An arginine on a loop of the target sits between two acidic side chains of the starting antibody, one from each chain. It belongs to an arginine-rich surface of an FHA domain-containing protein from Mycobacterium kubicae. All structures and binding effects here are computed, and would need confirming by experiment.

The target sequence: MRSRVRATVGRSSTNDIVLDDGLVSRVHAILVSTSAGVEIRDINSRNGTFVNGSRVGRALLRNGDIVTIGNTAFAVSGTELVPYRSRPAGCAPVSWRRPAW

The starting antibody Fv: VH: QVQLQQSGPGLVKPSQTLSLTCGISGDSLSSSGSVLNWLRQSPSRGLEWLGRTLLFSKVFNDYAVSMKSRITINPDTSRNQFSLQLNSVTPEDTAVYYCARFFEGSTKGGPGGGGVWGRGTLVTVSS VL: QSVLTQPPSASGTPGQRVTISCSGSSSNIGSSTVNWYQQVPGKPPKLLIYYSNKRPSGVSDRFSGSKSGTSASLAISGLQSEDEADYYCEAIDPYSEDYVFGGGTKLTVL

Predicted starting complex, target first:
């Protein structure tokens, strides 16, 4: 099956999902549609891409997976990456910029 | 097998533009997540990363800070090639130039990691 | 001048363990991962170690990497004559995101 890049993730403002985070590479990762679902693929990032705490080169994303890039974490919900709040007592806003895709 | 075939002149005069081309065989240039790099190596400067291009839904270019005023890297999907242009060369630009291609989503890091490298092209900048 | 400092040479005899150091700063090695490359004369570099301590498939387990503070180290155990090569460390400058290489270490197997 043909794979298709759905979104780019990175610190640069040219990405589809922009992370205002110094630990995130300018072009950090991509989200790719495949016949098996959506994969996240790390693009030689400085600090890596993590899924459920494990550093990955690529991983098929399932509902409830936690993706960590730099200081930012997301939960996978269907075809979306939504901000993940790891500390319910924390009231500080999560620094986050995302488009819908 | 994916292979990289480098081409371009081995001698360039000072102040002119160094131009090199890297052809890809065995796969498409626009394969999802490919990272297309240029590097060089000289006795005086060692191994240097020059820049990269990524051909996704849009083109991303990252150039080394020291090169960004003089360098252009362009993909050419119709010829399955990508190029390096370095303007206003001096003898300090004499080096072996490498192209390298990564597969996206590799667990291997860094430029050239897990991917394929060209054989290198010696470019001499001299009158 | 490289921002990553390596000794210019190292040597050992077959069967020995040799280490090659790479010194950087808190902003590069201290905050990111280190890769190591082997270059046999006349060939392009080959990745030996990524993410500071991991080996690609096909790289002997005689090669290992580590990182502590602002320094990284490549260790080669059971030294063999084919290990004679140049070795480069590499890290990312966190501000420019340039890949930066150490000056290289020429390993001689005696």
């Amino acid at each position: 099956m043909r794979s298709r890049v759905r979104a780019t993730v990175g610190r640069s403002s040219t990405n589809d999902i922009v992370l205002d985070d110094g630990l995130v590479s300018r072009v950090h990762a991509i989200l790719v549609s495949t016949s098996a679902g959506v994969e996240i693929r790390d693009i030689n990032s400085r600090n890596g891409t993590f899924v459920n705490g494990s550093r990955v080169g690529r991983a098929l994303l399932r509902n409830g997976d936690i993706v960590t890039i730099g200081n930012t974490a997301f939960a996978v919900s269907g075809t979306e990456l939504v901000p993940y709040r790891s500390r319910p007592a924390g009231c500080a806003p999560v620094s986050w910029r995302r488009p819908a895709w | 097998q994916v292979q990289l075939q480098q081409s371009g002149p081995g001698l360039v005069k000072p102040s002119q533009t160094l131009s090199l081309t890297c052809g890809i065989s065995g796969d498409s240039l626009s394969s999802s997540g490919s990272v297309l790099n240029w590097l060089r190596q000289s006795p005086s400067r060692g191994l240097e990363w020059l820049g990269r291009t990524l051909l996704f839904s849009k083109v991303f270019n990252d150039y080394a800070v020291s090169m960004k005023s003089r360098i252009t890297i362009n993909p050419d999907t119709s010829r399955n090639q990508f190029s390096l242009q370095l303007n206003s060369v001096t003898p300090e630009d004499t080096a072996v130039y490498y192209c390298a291609r990564f597969f996206e989503g590799s667990t291997k890091g860094g430029p050239g990691g897990g991917g394929v490298w060209g054989r290198g092209t010696l470019v001499t900048v001299s009158s | 001048q490289s921002v990553l400092t390596q000794p210019p040479s190292a040597s050992g005899t077959p069967g020995q363990r040799v280490t090659i150091s790479c010194s950087g700063s808190s902003s590069n090695i201290g905050s990111s991962t280190v890769n190591w490359y082997q270059q046999v004369p006349g060939k392009p570099p080959k990745l030996l170690i990524y993410y500071s301590n991991k080996r690609p498939s096909g790289v002997s387990d005689r090669f290992s990497g580590s990182k502590s503070g602002t320094s990284a180290s490549l260790a080669i155990s059971g030294l063999q004559s084919e290990d004679e090569a140049d070795y480069y460390c590499e890290a990312i400058d966190p501000y420019s995101e340039d890949y930066v290489f150490g000056g290289g270490t020429k390993l001689t197997v005696l």

Numbering runs sequentially along each chain. Antibody residues are marked heavy or light, and all others, including that arginine, Arg26, are the target's. Each mutant is made from the best design so far, initially the starting Fv, and compared with it.

Would arginine in place of light Ser96 be a predicted gain or loss for binding? This CDR-L3 serine hydrogen-bonds to Arg26 through its backbone.

Result: A loss. The mutant has no reliable modelled pose, so its contacts are unknown. A positive charge beside Arg26 is plausibly repelled.

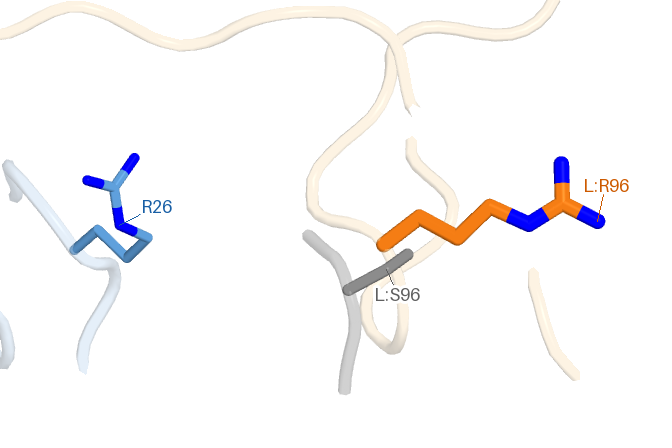
Arginine in place of light Ser96 near Arg26, with the old side chain gray, the new one orange and the target's residues blue. Throughout, dashed lines are the polar contacts of just the one model drawn; the description keeps to bonds found in a majority of the models.

If glutamate went in place of heavy Ser32, and glutamine in place of both heavy Lys58 and light Ser96, would the modelled complex be more or less stable? Heavy Ser32 grazes Ser3, Val5, Ile30 and Arg41. Heavy Lys58 pairs with Asp16 and bonds to the Thr14 backbone, while light Ser96 bonds to Arg26.

Result: Less stable, with an uncertain pose. Glutamine cannot keep the lysine's salt bridge, but any of the three mutations could be responsible.

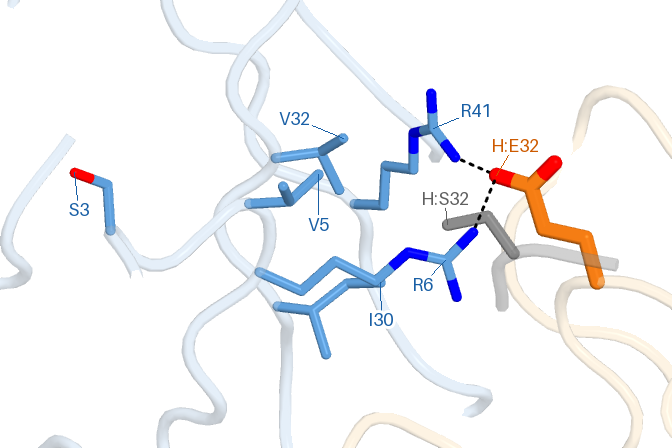
Glutamate in place of heavy Ser32, with Val5, Ile30 and Arg41.

How is predicted binding affected by glutamate in place of light Ser32? This CDR-L1 serine only brushes Arg46.

Result: It isn't, really. The glutamate lies against Arg46 and forms a salt bridge, perhaps earning no more than it costs to strip water from both charges.

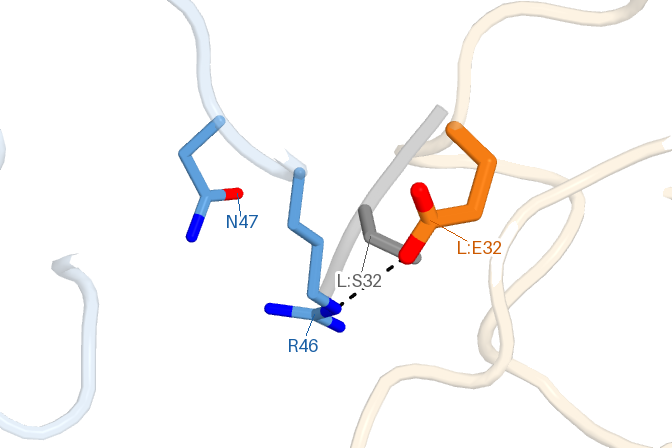
Glutamate in place of light Ser32, with Arg46 and Asn47.

In which direction does arginine in place of heavy Phe56 push predicted binding? The CDR-H2 ring rests on Val5, Thr8, Ile30 and Ile43.

Result: Downward, and no dependable pose emerges. This largely hydrophobic patch probably suits an aromatic ring far better than a charged group.

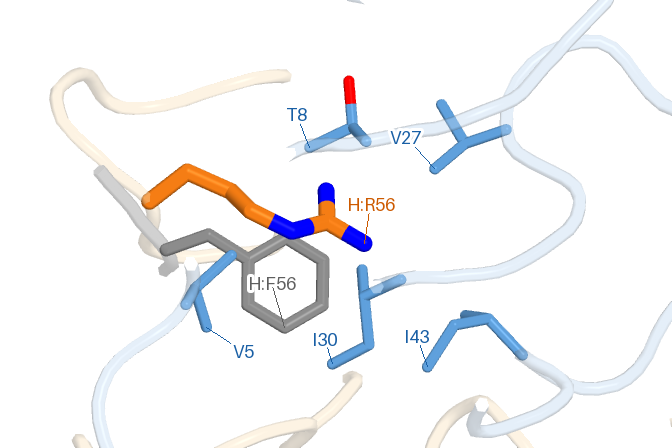
Arginine in place of heavy Phe56, laid onto the earlier pose, with Val5, Thr8, Ile30 and Ile43.

Would aspartate in place of light Glu97 be a gain or a loss for computed binding? The CDR-L3 glutamate forms salt bridges with Arg11 and Arg26, bonds to the Arg26 backbone and touches Ser25.

Result: Neither one. Aspartate keeps Arg11 and the backbone bond, and trades the Arg26 salt bridge for one with Arg46. With arginines all around, a shorter acid apparently still finds partners.

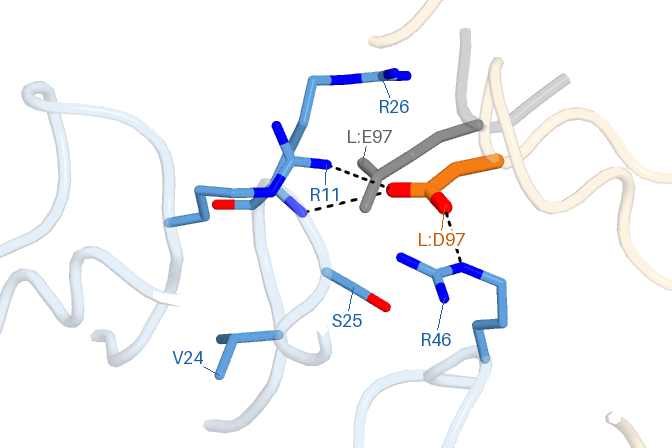
Aspartate in place of light Glu97, among Arg11, Arg26 and Arg46.

With serine in place of heavy Gly105, is the complex expected to be more or less stable? This CDR-H3 glycine skims Arg41, Asp42, Gly57 and Arg58.

Result: About equally stable. Serine only skims Arg41 and Arg58. Elsewhere, heavy Ser57 gains a hydrogen bond to Asp16 and light Tyr51 one to Asp42, while heavy Lys58 and heavy Glu104 lose their salt bridges and light Ile92 leaves Arg46. These changes may cancel out.

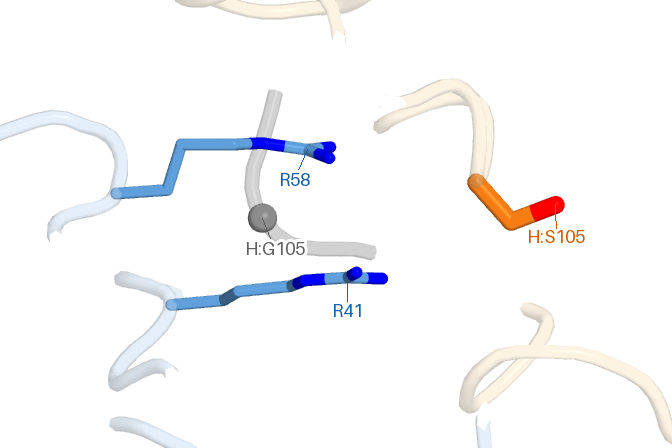
Serine in place of heavy Gly105, with the old binder laid onto the new pose, near Arg41 and Arg58.

How does modelled binding respond to aspartate in place of light Ser32, the serine at the fringe of Arg46?

Result: Hardly at all. Aspartate stays at the fringe too, seemingly too short to make the salt bridge that glutamate does.

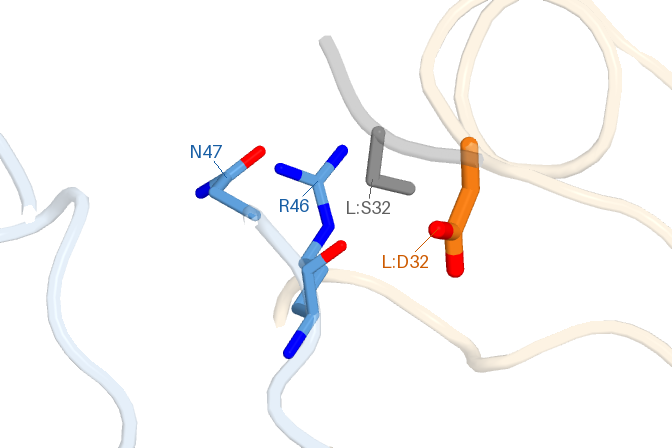
Aspartate in place of light Ser32, with Arg46 and Asn47.

Which way does predicted binding move with aspartate in place of heavy Gly105, lysine in place of light Ser32 and histidine in place of light Tyr51? The glycine and serine make only glancing contacts, while the CDR-L2 tyrosine leans on Arg55.

Result: Downward, with the pose unresolved. Lysine near Arg46 and a smaller ring at Arg55 are possible causes, though no mutation can be singled out.

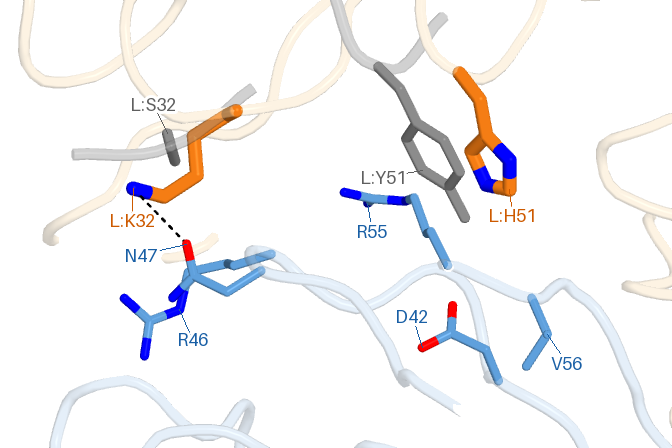
Histidine in place of light Tyr51 and lysine in place of light Ser32, with Arg46 and Arg55.

Is asparagine in place of light Ser32, which just reaches Arg46, a predicted gain or loss?

Result: Neither one. Asparagine settles against Arg46, while heavy Glu104 loses its salt bridge with Arg41. This position seems indifferent among the neutral polar and acidic side chains tried.

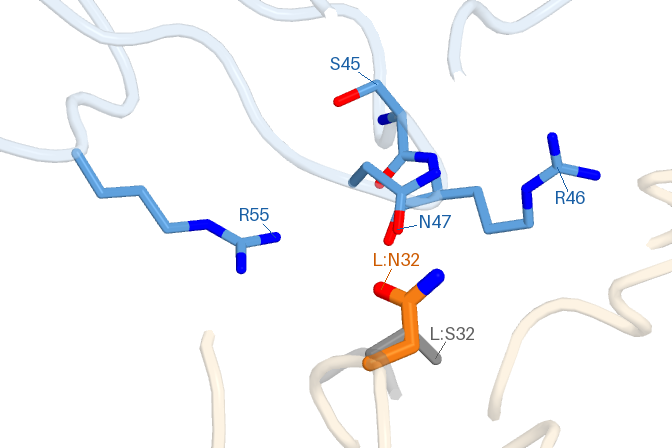
Asparagine in place of light Ser32, with the old binder laid onto the new pose, near Arg46 and Asn47.

Would methionine in place of heavy Gly33, with glutamine in place of both heavy Phe60 and light Glu97, make the modelled complex more or less stable? The glycine grazes Ile30, the phenylalanine covers Thr8, Thr14, Asn15 and Val27, and the glutamate pairs with Arg11 and Arg26.

Result: Less stable, without a trustworthy pose. A ring and a charge disappear together as bulk is added, so the cause cannot be assigned.

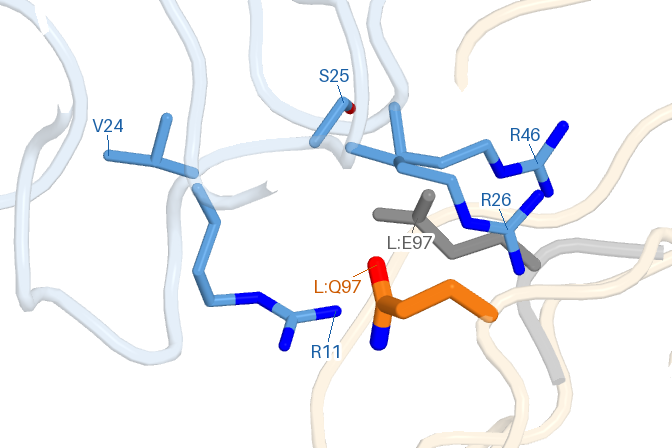
Glutamine in place of light Glu97, with Arg11, Arg26 and Arg46.

How is expected binding affected by phenylalanine in place of light Ile92, leucine in place of light Asp93 and isoleucine in place of light Tyr95? In this stretch of CDR-L3, the original isoleucine presses on Arg46, the aspartate brushes it and the tyrosine has no lasting target contact.

Result: Negatively, and the mutant cannot be placed reliably. Together the mutations may reshape the loop, and they remove an acid near Arg46.

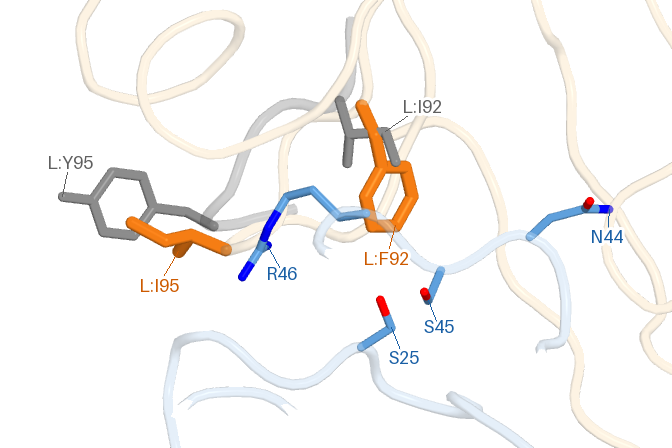
Phenylalanine in place of light Ile92 and isoleucine in place of light Tyr95, laid onto the earlier pose, near Asn44 and Arg46.

In which direction does asparagine in place of light Glu97, the partner of Arg11 and Arg26, push computed binding?

Result: Downward, with no clear pose. Asparagine is about the size of the tolerated aspartate but neutral, which suggests that charge matters more here than length.

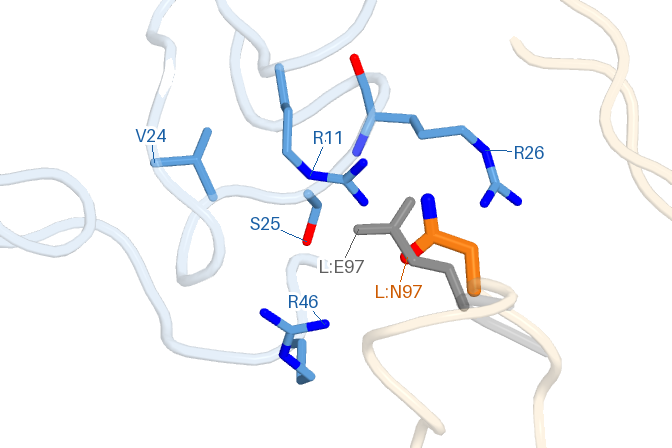
Asparagine in place of light Glu97, laid onto the earlier pose, with Arg11, Arg26 and Arg46.

Would threonine in place of heavy Ser57, tyrosine in place of heavy Phe60 and arginine in place of heavy Lys108 be a predicted gain or loss? Only the phenylalanine has steady contacts, with Thr8, Thr14, Asn15 and Val27.

Result: A gain, and all three are carried forward. Threonine touches Val5, Ala7 and Asp16 and hydrogen-bonds to Asp16, which heavy Lys58 no longer pairs with. Tyrosine keeps most of the ring contacts and adds hydrogen bonds to Thr8 and the Thr14 backbone. The arginine has no steady partner. The new CDR-H2 contacts may explain the gain, but no mutation is tested alone.

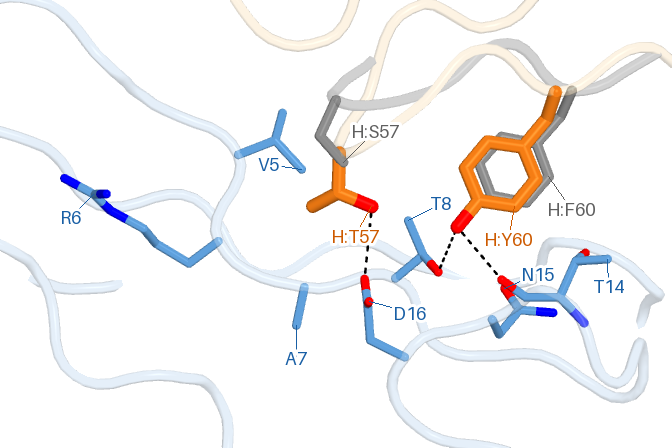
Tyrosine in place of heavy Phe60 and threonine in place of heavy Ser57, with Val5, Thr8, Thr14 and Asp16.

If aspartate went in place of heavy Gly33, would the predicted complex be more or less stable? This CDR-H1 glycine now grazes Val5 and Ile30.

Result: More stable, so this becomes the best design so far. Aspartate forms a salt bridge with Arg41, and the pose shifts. Heavy Val35 meets Ile43, heavy Arg52 bonds to the Ile43 backbone, heavy Phe56 trades Val5 and Val27 for Arg6, and heavy Ser32 leaves Ser3. The new charge pair probably anchors a better fit.

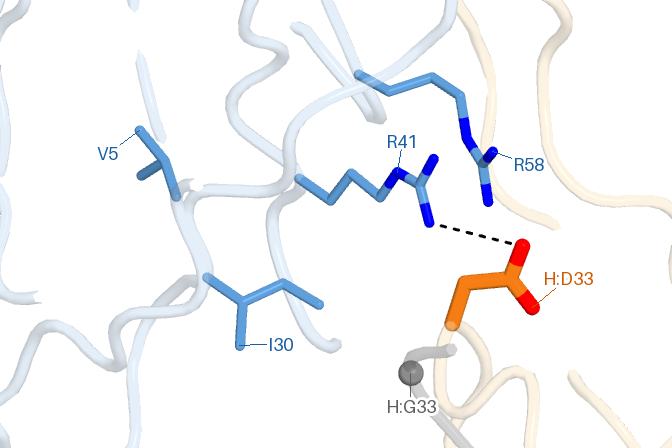
Aspartate in place of heavy Gly33, with Val5, Ile30, Arg41 and Arg58.

What happens to modelled binding with lysine in place of light Ser32, isoleucine in place of light Tyr51 and aspartate in place of light Glu97? The serine brushes Arg46 and Asn47, the tyrosine leans on Arg55, and the glutamate pairs with Arg11 and Arg26.

Result: It falls sharply. Lysine touches Leu23 and Asn47, isoleucine stays on Arg55, and aspartate pairs with Arg11 and Arg46. The pose shifts: light Asp98 picks up Arg26, heavy Val35 loses Ile43, and heavy Phe56 swaps Arg6 and Ala7 for Val5. Aspartate alone is tolerated in the starting design, so suspicion falls on the other two mutations, without proof.

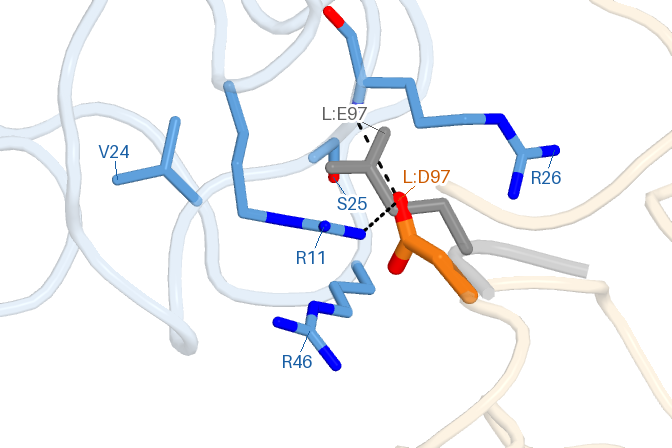
Aspartate in place of light Glu97, with the old binder laid onto the new pose, among Arg11, Arg26 and Arg46.

Which way does proline in place of heavy Arg108 push predicted binding? In the current pose, this CDR-H3 arginine pairs with Asp65 and bonds to the Leu60 backbone, despite lying near the positive Arg62.

Result: Downward. Proline only rests against Arg58, and heavy Glu104 loses its salt bridge to that residue. The missing polar bonds and a stiffer loop are likely reasons.

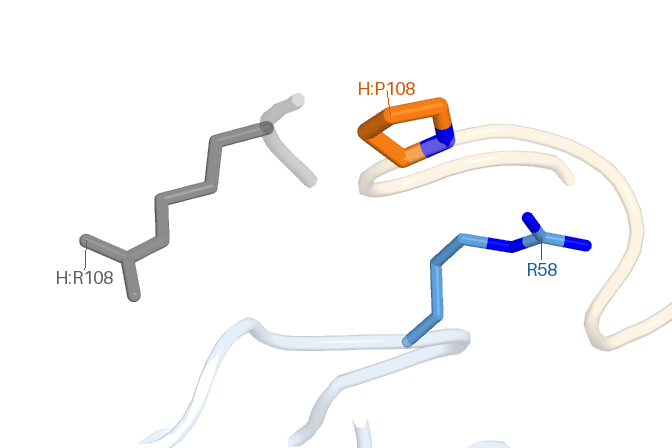
Proline in place of heavy Arg108, with the old binder laid onto the new pose, beside Arg58.

Would aspartate in place of heavy Gly109, which just grazes Leu60, be a computed gain or loss for binding?

Result: A gain, and the mutation is kept. The aspartate has no steady target contact, so its own contacts offer no explanation. Elsewhere, light Ser32 closes on Arg46 and the light Ile92 backbone bonds to it. Extra negative charge may suit this basic surface, or the loop may be steadier without glycine.

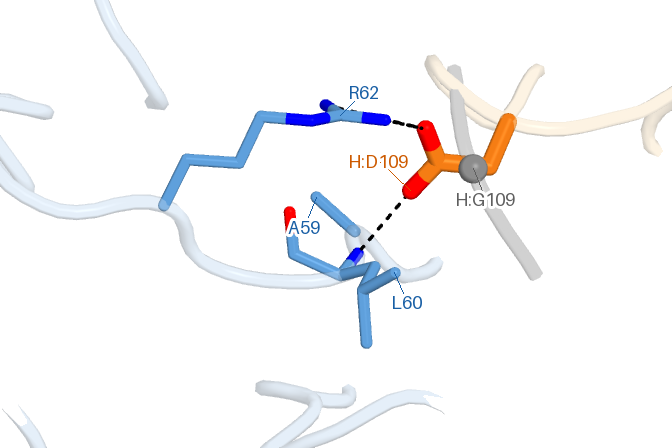
Aspartate in place of heavy Gly109, with Ala59, Leu60 and Arg62.

With alanine in place of light Pro94, which lies against Arg46, would the modelled complex be more or less stable?

Result: About equally stable, so proline stays. Alanine still touches Arg46. Light Ser31 now bonds to that arginine through its backbone, while light Ser32 loses its contact and light Ile92 its hydrogen bond. The proline ring appears dispensable.

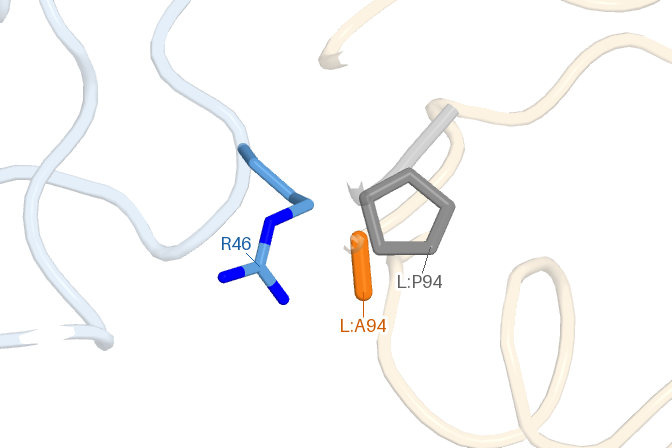
Alanine in place of light Pro94, beside Arg46.

The best design overall carries heavy Asp33, Thr57, Tyr60, Arg108 and Asp109, with the light chain unchanged. It is predicted to bind far better than the start, and its interface is modelled with confidence.

The final sequence: VH: QVQLQQSGPGLVKPSQTLSLTCGISGDSLSSSDSVLNWLRQSPSRGLEWLGRTLLFTKVYNDYAVSMKSRITINPDTSRNQFSLQLNSVTPEDTAVYYCARFFEGSTRDGPGGGGVWGRGTLVTVSS VL: QSVLTQPPSASGTPGQRVTISCSGSSSNIGSSTVNWYQQVPGKPPKLLIYYSNKRPSGVSDRFSGSKSGTSASLAISGLQSEDEADYYCEAIDPYSEDYVFGGGTKLTVL

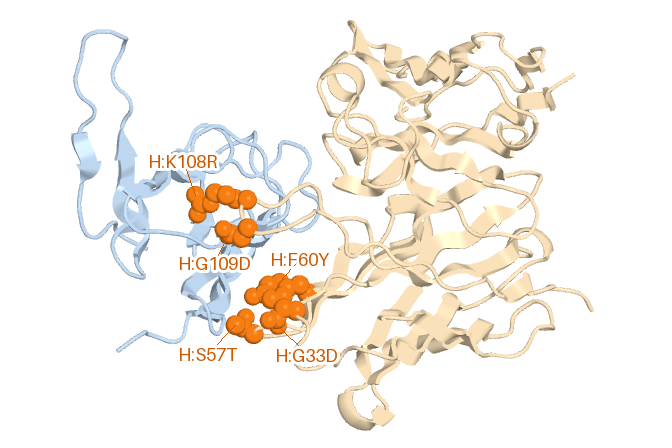
The whole final complex, with the target pale blue, the binder pale orange and side chains that differ from the start as orange spheres.

Against this target, the predictions favor well-placed acids facing the arginines. Light position 97 needs a negative charge for Arg11 and Arg26, and aspartate at heavy 33 reaches Arg6 and Arg41 in the final model. Heavy Asp62 pairs with Arg26 and heavy Glu104 with Arg58, though neither is varied. Aspartate at heavy 109 helps without a steady contact, yet acids at light 32 add nothing.

The predictions also favor an aromatic ring at heavy 56, over Thr8, Ile30 and Val32, and arginine at heavy 108, where Asp65 offers a negative partner. Heavy Thr57 and Tyr60, against Arg6, Thr8 and Val27, and light Tyr51, against Arg55, are worth retaining on less direct evidence. The changes to avoid are arginine at heavy 56 or light 96, a neutral amide at light 97, proline at heavy 108 and, less certainly, lysine at light 32 or several hydrophobic substitutions at once in CDR-L3.